# Minibinder variants against poxvirus interleukin-18-binding protein

The target was interleukin-18-binding protein from Chordopoxvirinae.

Target sequence: MRILFLIAFMYGCVHPYVNADEIKCPNLNIVTSSGEFRCTGCVKFMPNFSYMYWLAKDMRSDEDAKFIEHLGEGIKEDETVSTIDGRIVTLQKVLHVTDTNKFDNYRFTCVLTTIDGVSKKNIWLK

Starting binder: NARERLRANIRESIRALRAPARARTRWYEGELRKNAGDRAKRAEIRAKKKKSVGAQKAVIKGLVALLRAV

All structures and binding outcomes here were computed, not measured.

## 1. Ser13Thr and Trp27Phe

On the binder's first helix, Ser13 hydrogen-bonded to the target backbone at Thr114 and Gly117, and Trp27 rested against target His70. With both mutations, predicted affinity slipped, so the starting design remained the baseline.

Thr13 touched target Thr113 and kept only the Thr114 bond, while Phe27 still met His70. The lost bond may have mattered, but this pair could not separate the two effects.

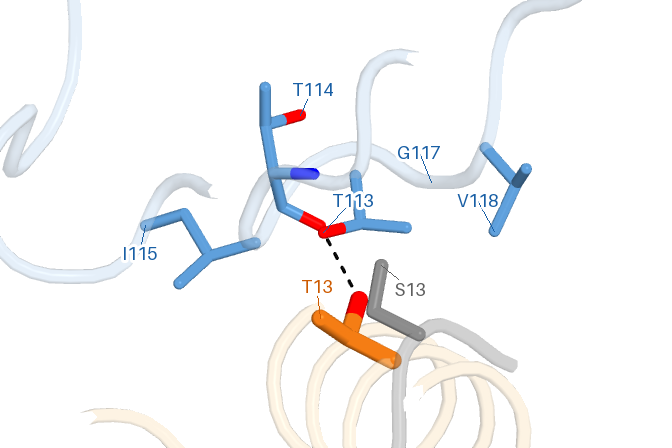
Ser13Thr near target Thr113, Thr114 and Gly117, with the old side chain gray, the new one orange and target residues blue. The close-ups each come from a single predicted structure, whose polar contacts are dashed; the discussion ignores those that don't recur across predictions.

## 2. Tyr28Ile

Binder Tyr28, on helix 1, lay against target Glu69 and hydrogen-bonded to it. Compared with the baseline, Tyr28Ile was predicted to preserve affinity, and it was not kept.

Ile28 made no lasting contact, and binder Ser52 also lost its Glu69 bond. A new bond from the backbone of binder Ala16 to target Tyr53 may have compensated.

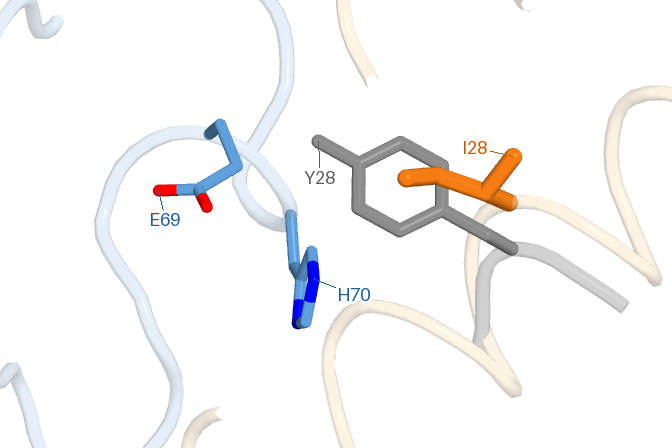
Tyr28Ile beside target Glu69 and His70.

## 3. Val59Ile

Binder Val59, on helix 2, sat against target Phe49 and Tyr51. For Val59Ile, expected binding was on par with the baseline's, so valine stayed. Isoleucine touched the same two rings, suggesting room for an extra carbon but no reward for it.

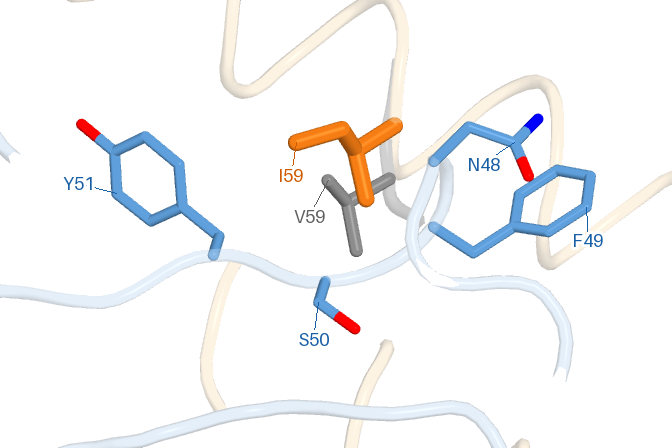
Val59Ile beside target Phe49, Ser50 and Tyr51.

## 4. Leu66His

Late in helix 2, binder Leu66 contacted target Phe49 and Ile115. The binder with Leu66His was modelled as a comparable hit and set aside. Histidine kept Phe49 and traded Ile115 for target Met46, apparently an even exchange.

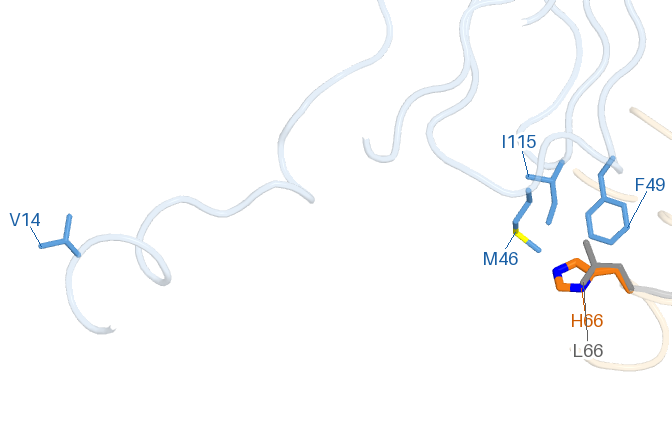
Leu66His near target Met46, Phe49 and Ile115.

## 5. Gln56Val

Binder Gln56, on helix 2, leaned on target Tyr51. Gln56Val strengthened predicted binding and gave a new baseline.

Valine had the same partner, so the contacts alone did not explain the gain. A compact hydrophobic group plausibly suited the aromatic ring better than a flexible amide that made no hydrogen bond to the target.

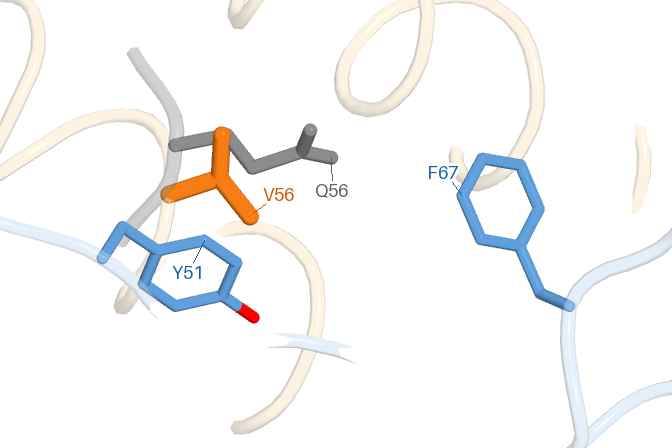
Gln56Val with target Tyr51 and Phe67.

## 6. Asn9Asp

Binder Asn9, on helix 1, lay against target Asp116. Asn9Asp gave a worse predicted binder and was dropped. Aspartate kept the contact but put two negative charges close together, so repulsion was the likely cost.

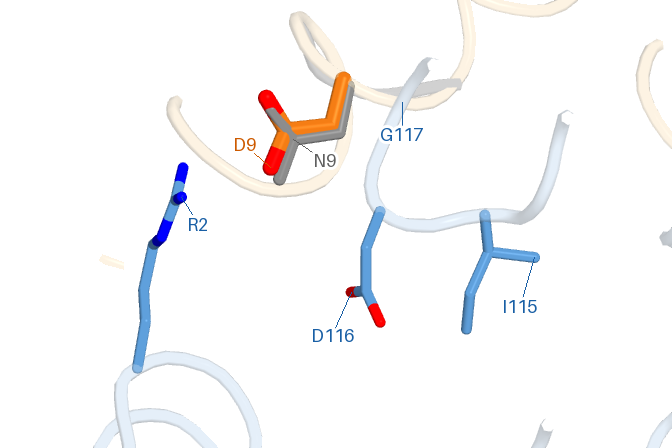
Asn9Asp near target Ile115, Asp116 and Gly117, with the old binder overlaid on the new pose.

## 7. Asn1Asp

Asn1, in the binder's N-terminal loop, had no stable target contact. With Asn1Asp, computed affinity was preserved, and the baseline stood. Asp1 found no partner either, which probably made the added charge harmless here.

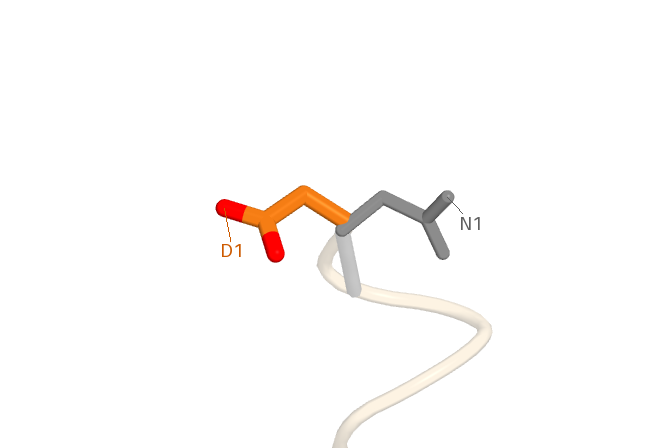
Asn1Asp, with no target residue near enough to draw.

## 8. Trp27Phe

Binder Trp27, which rested on target His70, was now mutated alone. Relative to the baseline, Trp27Phe was predicted to reduce affinity, so tryptophan stayed.

Phe27 met target Glu69 instead of His70, and contacts shifted along helix 1, with binder Leu6 leaving target Ile115 and binder Arg24 leaving target Phe67. The larger indole may have seated the helix better.

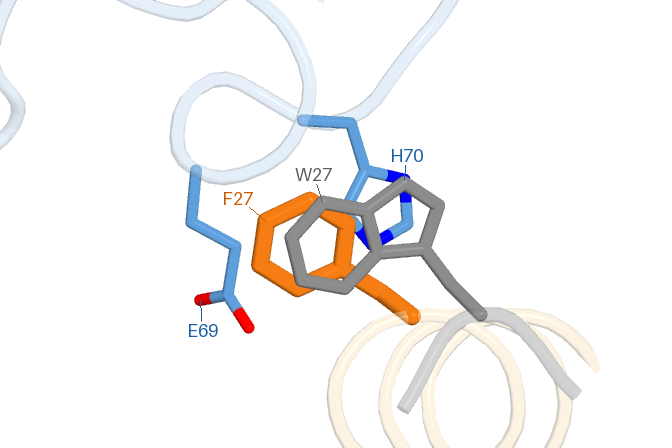
Trp27Phe beside target Glu69 and His70.

## 9. Ser13Asn

Binder Ser13 bridged the backbone of target Thr114 and Gly117. For Ser13Asn, binding was expected to be weaker than the baseline's, and serine was retained.

Asparagine bonded to the target backbone at Phe49 and Thr114, while binder Asn9 and Glu12 lost target Asp116 and Val118, respectively. Both replacements tried here gave up the Gly117 bond, suggesting that serine's small hydroxyl fitted this loop particularly well.

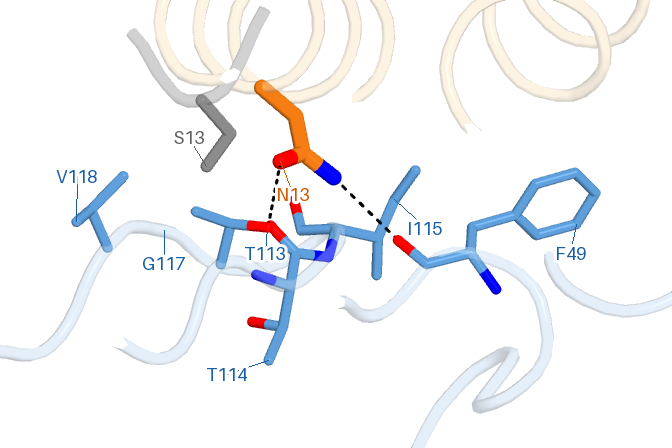
Ser13Asn among target Phe49, Thr114 and Gly117.

## 10. Leu17Gln

Midway along helix 1, binder Leu17 nestled against target Tyr51 and Thr113. The binder with Leu17Gln was a far weaker predicted hit and was discarded.

No reliable bound arrangement emerged, so there were no new contacts to interpret. Placing a polar amide at a hydrophobic contact was probably costly.

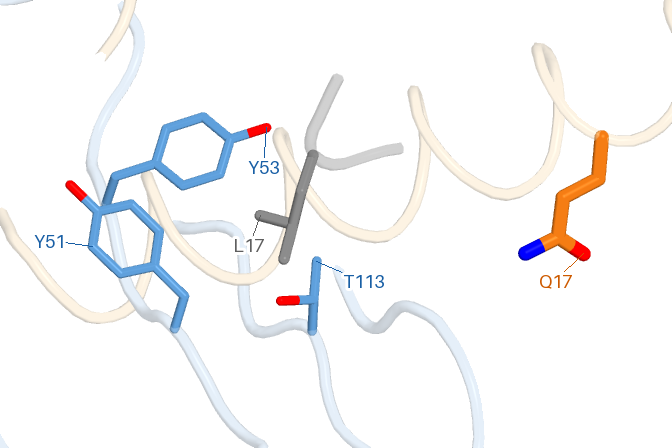
Leu17Gln overlaid on the earlier design's pose, near target Tyr51, Tyr53 and Thr113.

## 11. Arg24Lys

In the baseline, binder Arg24 on helix 1 hydrogen-bonded to target Tyr51 and touched Phe67. Arg24Lys strengthened modelled binding and was carried forward.

Lysine kept Phe67 and exchanged the hydrogen bond for a salt bridge with target Glu69. Arginine had made that bridge in the starting design, so lysine's advantage may have been a better fit for the same charge.

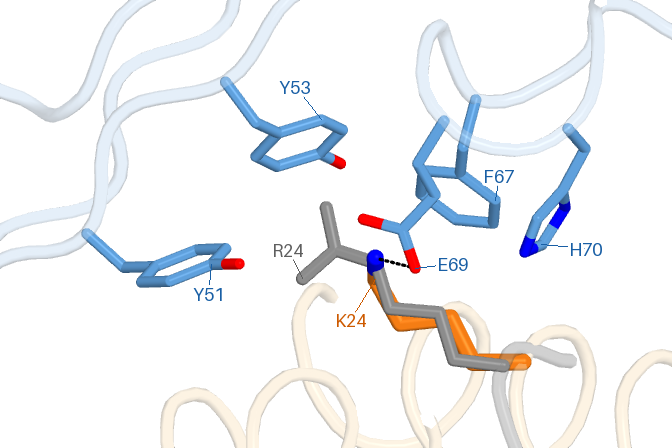
Arg24Lys among target Tyr51, Phe67 and Glu69.

## 12. Leu17Phe and Trp27Met

Binder Leu17 contacted target Tyr51 and Thr113, and binder Trp27 contacted target His70. Together, the mutations gave a far worse predicted binder, and neither was kept.

Both new residues retained those partners, with Phe17 adding target Ser50 and Met27 adding target Lys66 and Phe67. However, binder Ser13 lost its bond to target Gly117, and binder Asn9 left target Asp116. The bulky Phe17 may have pushed the helix off that loop, though neither mutation was tested alone.

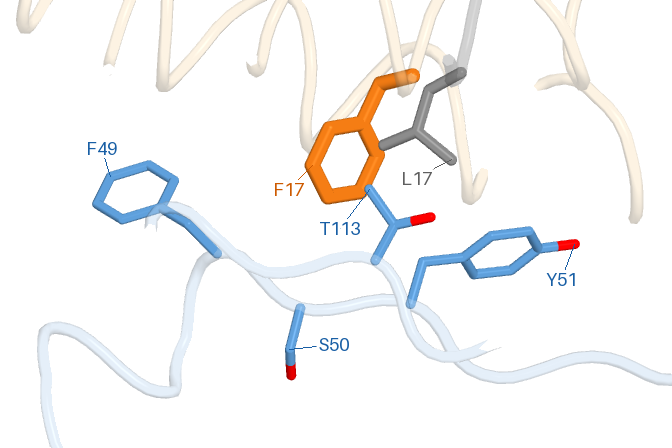
Leu17Phe beside target Ser50, Tyr51 and Thr113.

## 13. Ile10Leu and Pro20Val

On helix 1, binder Ile10 touched target Ile115, and binder Pro20 touched target Phe67. With both mutations, predicted affinity climbed, and the pair joined the baseline.

Leu10 kept Ile115, Val20 reached target Tyr53 as well as Phe67, and binder Ala23 also met Phe67, although binder Leu66 lost Ile115. Replacing proline could have regularized the helix and improved packing on the rings, but the credit could not be divided between the mutations.

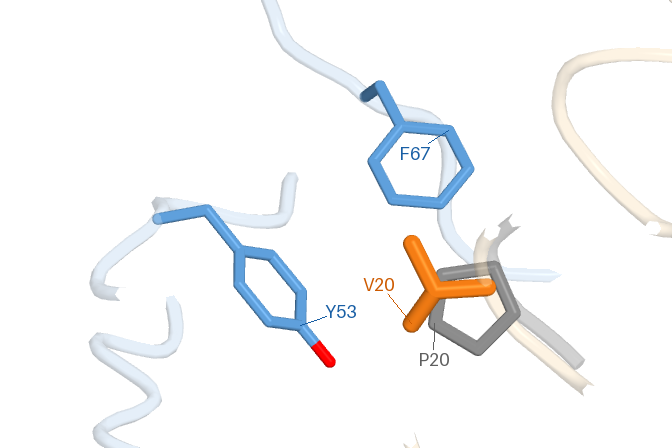
Pro20Val beside target Tyr53 and Phe67.

## 14. Leu6Val

Early in helix 1, binder Leu6 touched target Ile115. Compared with the baseline, Leu6Val was predicted to maintain affinity, and it was not adopted. The shorter valine had no persistent target contact, suggesting that this position contributed little.

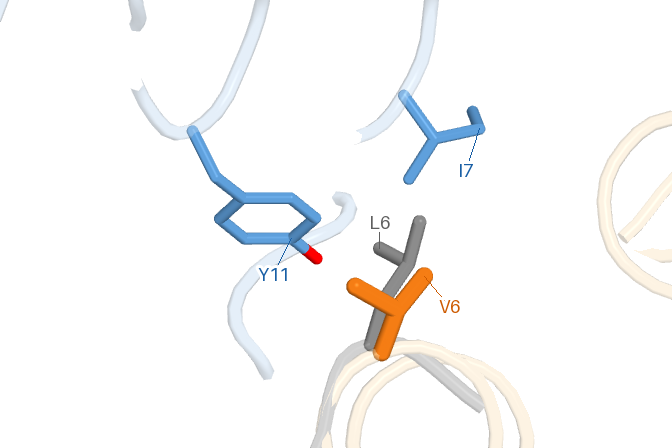
Leu6Val near target Ile7 and Tyr11, with the old binder overlaid on the new pose.

## 15. Leu6Phe

Binder Leu6, against target Ile115, was next enlarged. For Leu6Phe, expected binding was about level with the baseline's, so leucine remained. Phenylalanine kept the Ile115 contact without evident benefit, again pointing to a tolerant position.

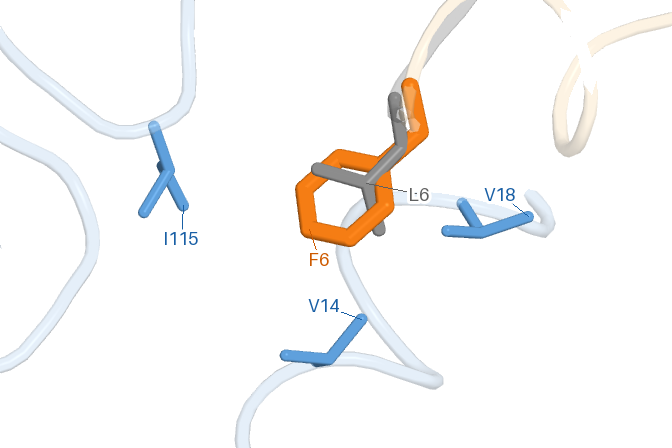
Leu6Phe near target Val14, Val18 and Ile115, with the old binder overlaid on the new pose.

## 16. Lys24Leu and Leu66Asn

Binder Lys24 lay on target Phe67 and paired with Glu69, while binder Leu66 contacted target Phe49. The binder with both mutations was modelled as a far weaker hit, leaving the baseline unchanged.

Leu24 kept Phe67 but could not form the salt bridge, Asn66 only grazed Phe49, and binder Leu6 lost target Ile115. Losing the charge pair, the hydrophobic packing or both could explain the drop.

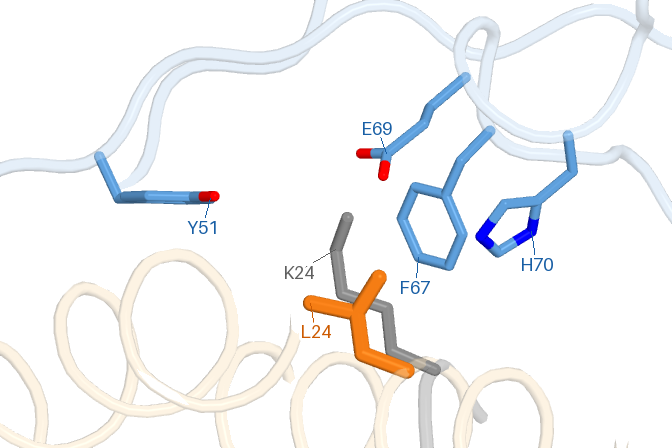
Lys24Leu among target Tyr51, Phe67 and Glu69.

## The final design and what the predictions favored

The best design came from variant 13 and carried Ile10Leu, Pro20Val, Arg24Lys and Gln56Val. Its predicted binding was far better than the starting design's, with a confidently modelled interface.

Final binder: NARERLRANLRESIRALRAVARAKTRWYEGELRKNAGDRAKRAEIRAKKKKSVGAVKAVIKGLVALLRAV

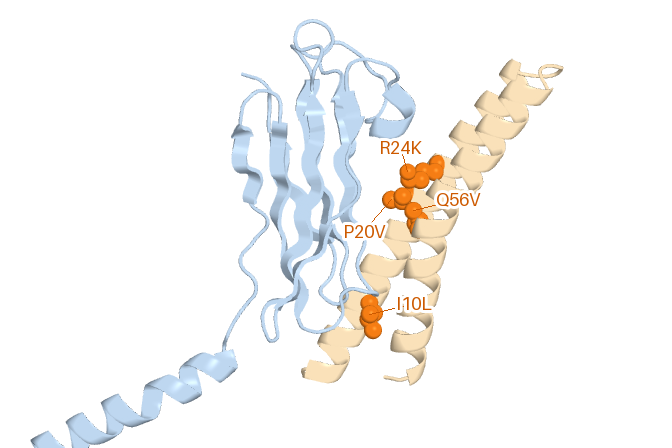
The final complex, with the target pale blue, the binder pale orange and side chains that differ from the start as orange spheres.

The predictions favored aliphatic side chains against the target's aromatic surface of Phe49, Tyr51, Tyr53 and Phe67. Binder Leu17, Val20, Val56, Val59 and Leu63 supplied these, while binder Leu10 covered target Ile115. Around that patch, the preferred binder residues were a small serine at 13 for the backbone of target Thr114 and Gly117, a positive lysine at 24 for target Glu69, and a large tryptophan at 27 for target His70. Binder positions 1, 6, 28, 59 and 66 tolerated the single mutations tried.

In the binder, the predictions argued against a negative charge at 9, a larger residue at 13, phenylalanine at 27 and especially polar glutamine at 17. Two combinations were also strongly disfavored: an aromatic at 17 with methionine at 27, and an uncharged residue at 24 with asparagine at 66.